A tryptophan on one helix of the target, 2'-deoxynucleoside 5'-phosphate N-hydrolase 1, marked the site, along with the nonpolar side chains of a nearby strand. The binder was a 63-residue minibinder. Every structure and outcome here was computed, and none came from measurement.

Target sequence: MEAAGTRGEQGQRSAQGRALYFCSSIRGGREDQALYARIVSQLRRFGVVLTEHVAAAGLSAHGEGPPRSDRFIHDRDMVWLQQADVVVAEVTQPSLGVGYELGRAVALNKPVLCLFRPQSGRVLSAMIRGAEDGSRFQVWDYDEGQLEALLNQYFEAGDSEQGSAARDQGPV

Starting binder: PYFNFDGLTDAEMEAAADELVEKWQNGELSSEELVEAQNYMTISQLHIFHRVYKRRVRERAAQ

Co-folded model of the target and the binder:
């Protein structure tokens, strides 16, 4: 990717510098695992996905490099979360890990996109649904066929606002 | 590719991070490989890497 030199319509091209933190349940079934891998694949269009191996580990993908302790994994993921420009979470399957990561992301004032599938028959926790503010913490209901379009819409809207000045990534 | 950052001083790690990011910016290293390399870093090295990464991305955008 090349630098555009100016702002403007920077959709996928501006994304080469954006760092994305994706979190999902590691206890999902085989179908959920395929969905998470698909989400990570789509997110690559908008930036560098830091947590690829965490999502892939839930799918029994090939190795993640050398074995790592729980302490290392936690500390690495906290560094990645701190470095992230956007946090994306699939929140349909309940997960203590995702809840922990989202709480930390909010405390770090990160933009958050939560993805929820109503067709699952599950009810999203009030702690997540009720946190939505239409701006920095968004909860989007989706079905799997809408994933690509939804992500395009989310990231293009963010890019358009950047063009006018309201990128209020305030204090970190 | 296999990555190894064992025993590097902070200065050596900064140089290694600089090379990784340059390769990534030149298309010689994929984003997936850039992230995979981070799994071979200590936490201290990871902080160095991200400082270099953000600096180079900002510099590229200013050109």
């Amino acid at each position: 990717m090349e630098a555009a030199g100016t702002r403007g319509e920077q959709g996928q091209r501006s994304a080469q510098g954006r760092a994305l933190y994706f979190c999902s349940s590691i206890r999902g079934g085989r179908e959920d695992q395929a969905l998470y891998a698909r989400i990570v694949s789509q997110l690559r269009r908008f930036g560098v996905v830091l947590t690829e191996h965490v999502a892939a580990a839930g799918l029994s993908a090939h190795g993640e490099g050398p074995p790592r302790s729980d302490r290392f994994i936690h500390d690495r993921d906290m560094v990645w979360l701190q470095q992230a420009d956007v946090v994306v979470a699939e929140v349909t399957q309940p997960s203590l890990g995702v809840g922990y990561e989202l709480g930390r992301a909010v405390a770090l004032n990160k933009p958050v996109l939560c993805l929820f599938r109503p067709q699952s028959g599950r009810v999203l926790s009030a702690m997540i649904r009720g946190a939505e503010d239409g701006s920095r913490f968004q909860v989007w209901d989706y079905d799997e066929g809408q994933l690509e379009a939804l992500l395009n819409q989310y990231f293009e809207a963010g890019d358009s606002e950047q063009g006018s000045a309201a990128r209020d990534q305030g204090p970190v | 590719p296999y990555f190894n950052f064992d025993g590097l001083t902070d200065a050596e790690m900064e140089a290694a991070a600089d090379e990784l990011v340059e390769k990534w910016q030149n298309g010689e290293l994929s984003s997936e490989e850039l992230v995979e390399a981070q799994n071979y870093m200590t936490i201290s090295q990871l902080h160095i890497f991200h400082r270099v990464y953000k600096r180079r991305v900002r510099e590229r955008a200013a050109q």

In the starting model, the binder's second helix met that tryptophan, target W80, through V35 and Q38. Its third helix ran along the target from F72 to Q83 and reached the target loop at Q16 and G17.

The first variant combined V35F and K54Y, and the predicted effect was strongly negative. Binder V35 had rested against target L50 and W80, while binder K54 had hydrogen-bonded to the backbone of target Q83. No reliable pose emerged, so crowding by either new ring remained only a possible explanation.

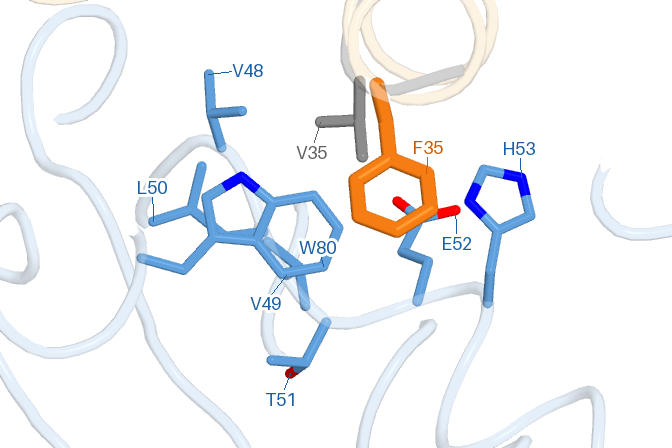
V35F overlaid on the earlier pose near target L50 and W80, with the old side chain gray, the new one orange and target residues blue. Only one of the repeated predictions is pictured each time, with dashes for its possible hydrogen bonds; only those that persist from model to model count as bonds in the text.

V35R with Y40Q was predicted to weaken binding greatly. The mutations put a charge where valine had touched target L50 and W80, and removed the ring that had lain against target P66. Either could have cost nonpolar packing, but the complex was too uncertain to tell.

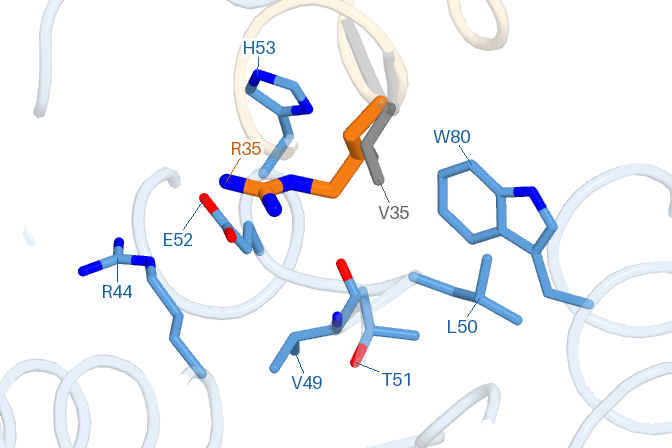
V35R overlaid on the earlier pose, near target L50, E52 and W80.

I43Y, made alone, was expected to hurt badly. This third-helix isoleucine had fitted among target F72, D75 and R76, and with tyrosine the binder could not be placed confidently. The space probably suited a compact aliphatic group better than a long aromatic one.

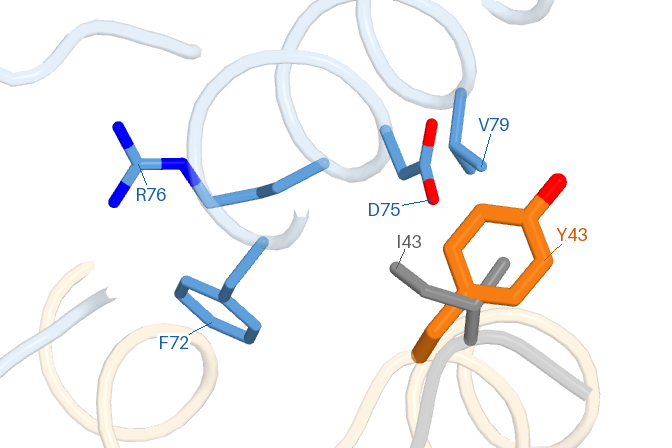
I43Y among target F72, D75, R76 and V79.

Pairing I43Y with H50T also had a strongly negative predicted effect. Binder H50 had touched target Q83, but no dependable pose showed what threonine did. Since I43Y had been damaging alone, this said little about position 50.

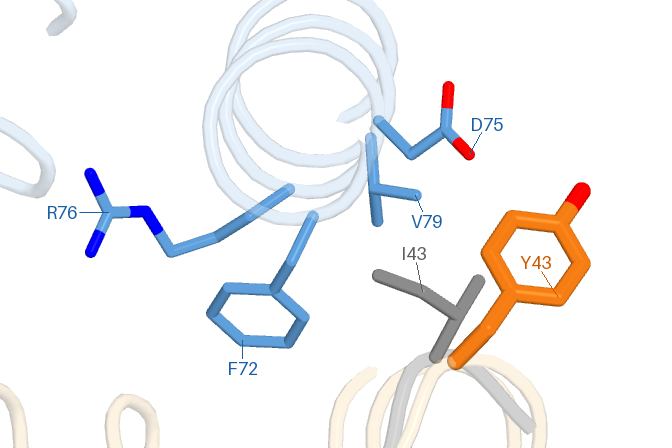
I43Y from the double variant, overlaid on the earlier pose beside target F72, D75 and R76.

Q38F was predicted to weaken binding sharply. Binder Q38 had hydrogen-bonded to target W80, which a phenylalanine side chain cannot do. The lost bond or the added bulk may have been responsible, though the model gave no trustworthy arrangement.

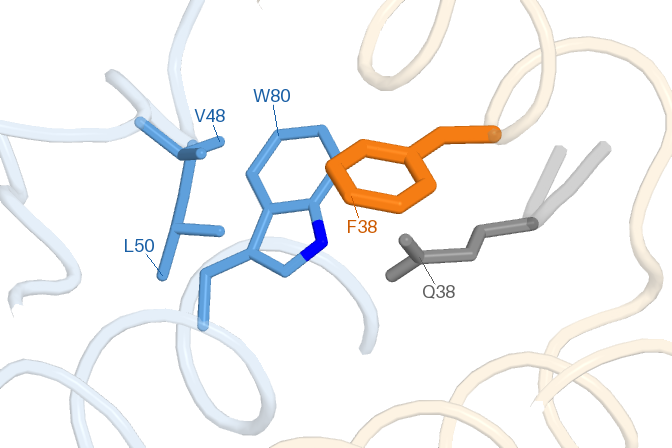
Q38F beside target V48, L50 and W80.

H50F and Y53L, again made on the starting design, were together predicted to strengthen binding. Where histidine had touched only target Q83, F50 also reached target L50, V79 and W80. L53 gave up the tyrosine's hydrogen bonds to the backbone of target Q16 and G17 and found no lasting partner. The pose shifted, taking binder E32 away from the like-charged target E52, and binder V35 off target L50. Better nonpolar burial at position 50 was a plausible cause, although neither mutation was isolated. This became the best design so far.

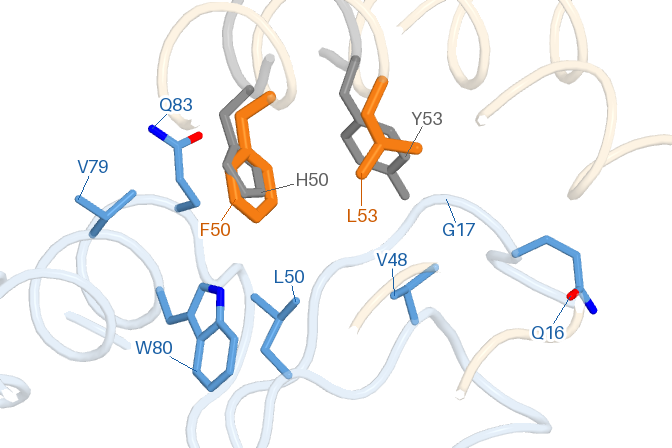
H50F and Y53L with target Q16, G17, L50, V79, W80 and Q83.

On that background, Y2H with F50N was expected to hurt considerably. Binder position 2, in a loop, made no stable target contact with either side chain. N50 kept only target Q83 as the pose moved, suggesting that a small polar amide could not replace the ring on the nonpolar patch.

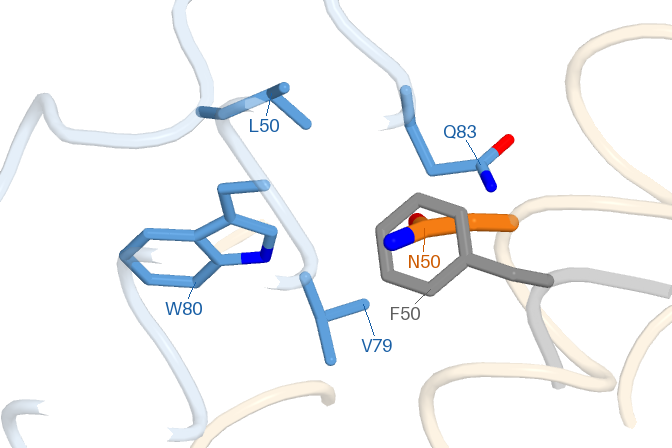
F50N near target L50, V79, W80 and Q83.

For E36R with F50N, the predicted effect was strongly negative. Neither residue at binder position 36 steadily touched the target, and N50 retained target V79 and Q83 but lost L50 and W80. In the shifted pose, binder Y40 left target P66, and binder K54 approached the similarly positive target K110. Lost packing again seemed a likely contributor.

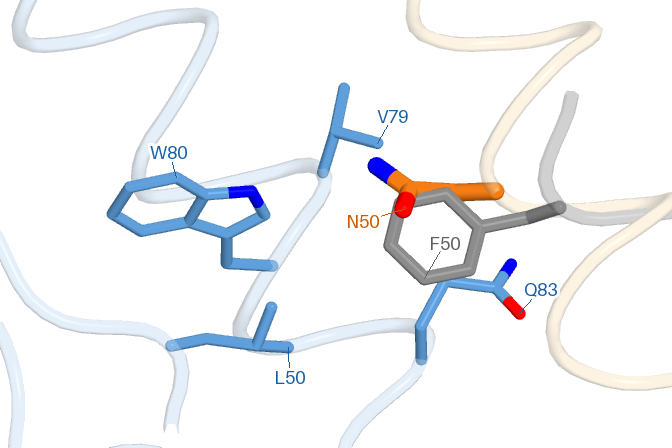
F50N from the variant with E36R, facing target L50, V79, W80 and Q83.

S31Q and L46F were predicted to weaken binding substantially. Q31 leaned on target R44, which serine had only grazed. On the third helix, L46 had sat against target R76 and V79, whereas F46 met R76 and W80. The binder shifted and its V35 lost target W80, so the larger ring may have displaced existing packing.

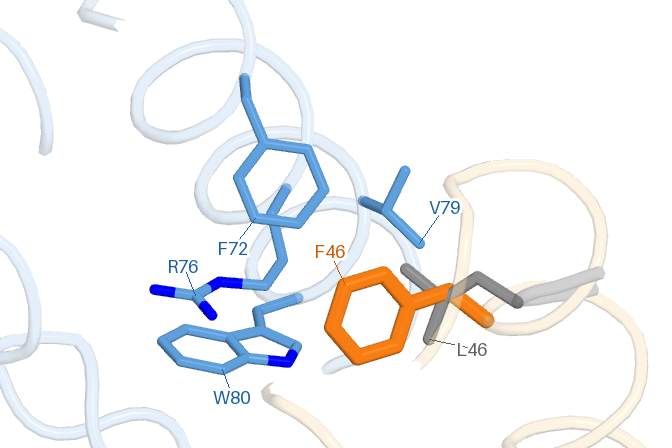
L46F with target F72, R76, V79 and W80.

F50N combined with K54T was expected to hurt severely. It removed both the ring lying against target L50 and W80 and the lysine resting on target Q83, and no credible pose remained. Every variant containing N50 had fared poorly, though always with a second mutation.

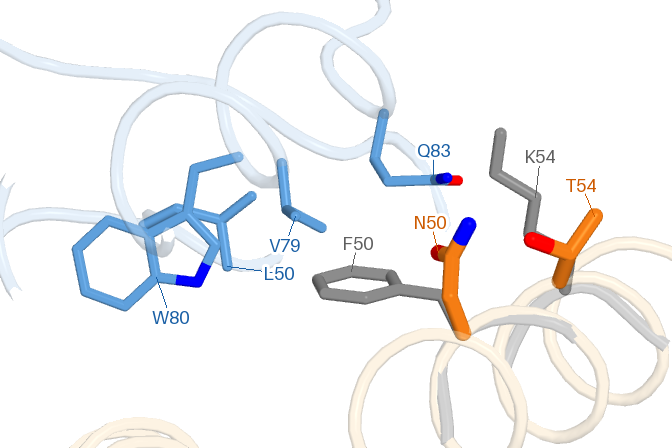
F50N and K54T overlaid on the earlier pose, near target L50, V79, W80 and Q83.

V57S had a positive predicted effect and was carried forward. Both valine and serine, late in the third helix, touched target G17, so the contacts did not explain the gain. A smaller, polar side chain may simply have sat more comfortably beside the loop backbone.

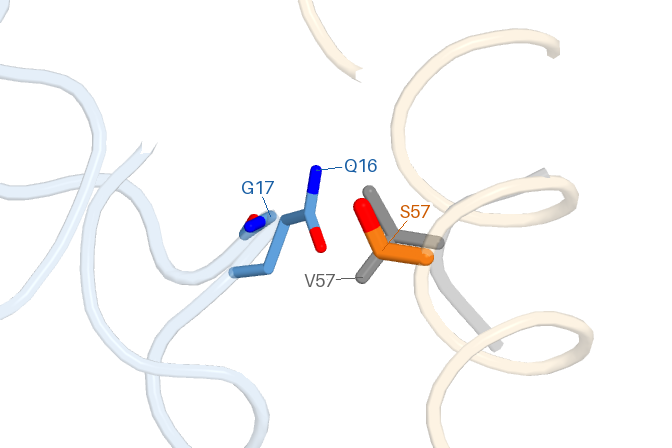
V57S beside target Q16 and G17.

Next, F50W with L53Y was expected to help, and became the best design so far. W50 kept target L50, W80 and Q83 while exchanging V79 for A19 on a target strand. Unlike leucine, the restored Y53 hydrogen-bonded to the backbone of target G17 and lay against G17 and V48. Binder K54 also gained packing against target Q83. The broader indole and the tyrosine's hydroxyl could both have contributed, but their shares were not separable.

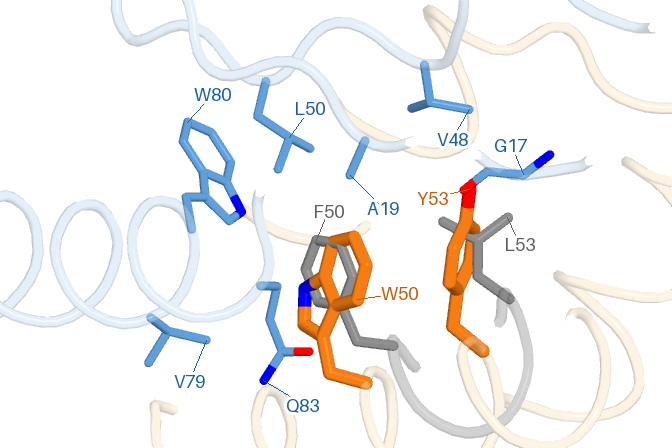
F50W and L53Y with target G17, A19, V48, L50, W80 and Q83.

S31Q with S57N left predicted binding essentially unchanged and was not kept. Both serines had made only glancing contact. Q31 settled against target R44 and V48 and hydrogen-bonded to the backbone of G47 and V49, while N57 bonded to the backbone of target G17. Perhaps these bonds merely repaid the cost of removing water from polar groups.

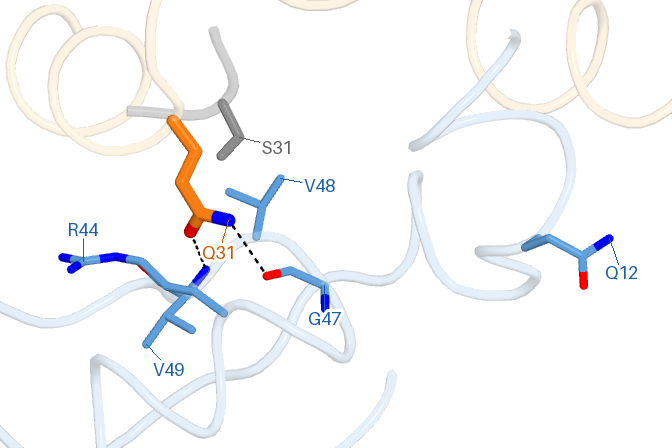
S31Q near target R44, G47, V48 and V49.

H47N together with W50F was predicted to weaken binding. Binder position 47 only brushed target V79 before and after. F50 regained target V79 but lost A19, the pose moved, and binder K54 no longer packed against target Q83. This was consistent with a preference for tryptophan, although H47N could have contributed.

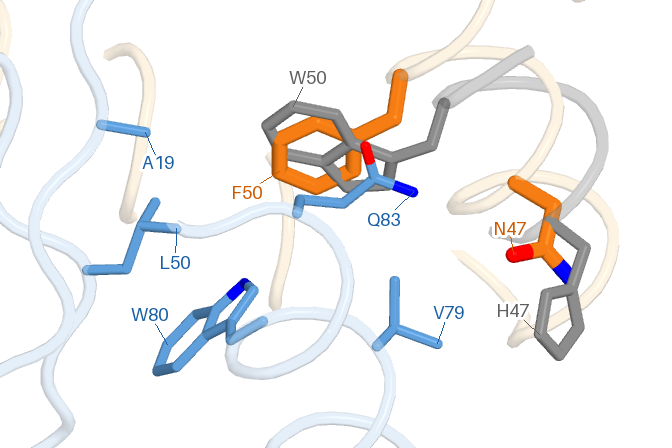
W50F and H47N with target A19, L50, V79, W80 and Q83.

The predicted effect of W24F, in the first helix, was neutral, and W24 was retained. Phenylalanine preserved the contact with target V48 and added Q16. Elsewhere, binder E36 reached target L59, binder Y53 bonded to the backbone of target Q16, and binder N39 traded a backbone hydrogen bond with target R68 for packing. Either ring apparently covered target V48 adequately.

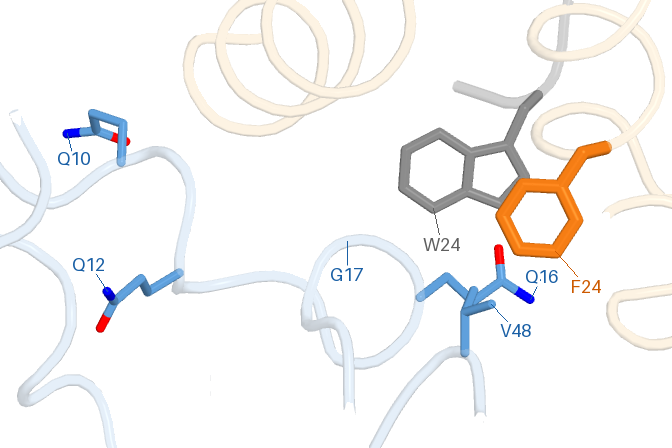
W24F near target Q16, G17 and V48.

Q38V with K54S was expected to hurt greatly. Valine could not reproduce the glutamine's hydrogen bond to target W80. Serine lacked the length and charge with which lysine had bonded to the backbone of target Q83 and formed a salt bridge with target D85. Without a reliable pose or separate mutations, neither loss could be singled out.

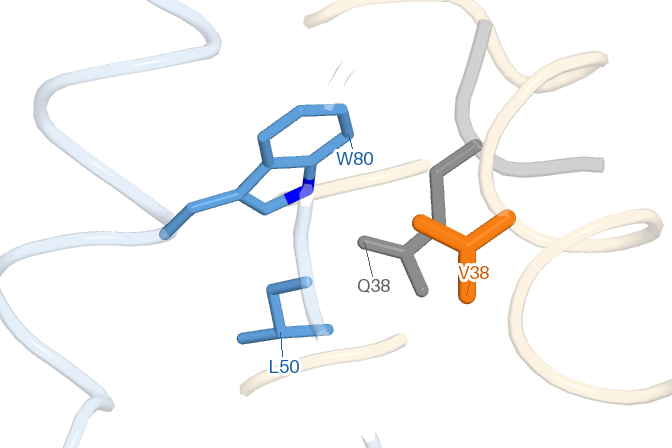
Q38V beside target L50 and W80.

The best design overall came from the F50W and L53Y variant. Because Y53 had been restored, it differed from the start only by H50W and V57S. It was predicted to bind far better than the start, with a confidently modelled interface.

Final binder: PYFNFDGLTDAEMEAAADELVEKWQNGELSSEELVEAQNYMTISQLHIFWRVYKRRSRERAAQ

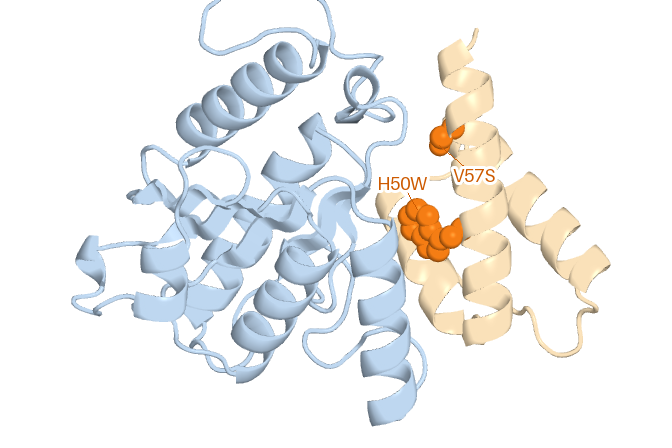
The final complex, with the target pale blue, the binder pale orange, and the H50W and V57S side chains as orange spheres.

Against this target, the predictions favored a large aromatic residue at binder position 50, best of all tryptophan in combination with Y53. The indole covered target A19, L50, W80 and Q83, the tyrosine bonded to the target loop at G17, and serine was preferred to valine at nearby binder position 57. The favored design kept aliphatic side chains at binder V35, I43 and L46 against the target helix, an aromatic at position 24 over target V48, and Y40 on target P66. Its polar links ran from binder Q38 to target W80, N39 to target R68 and R76, E32 to target R44, and K54 to target Q83 and D85.

The predictions argued most directly against tyrosine at binder position 43 and phenylalanine at 38. On the evidence of paired mutations, they also disfavored asparagine at 50, phenylalanine at 46, bulky or charged residues at 35, and replacing K54. Extra hydrogen bonds from positions 31 and 57 brought no predicted gain.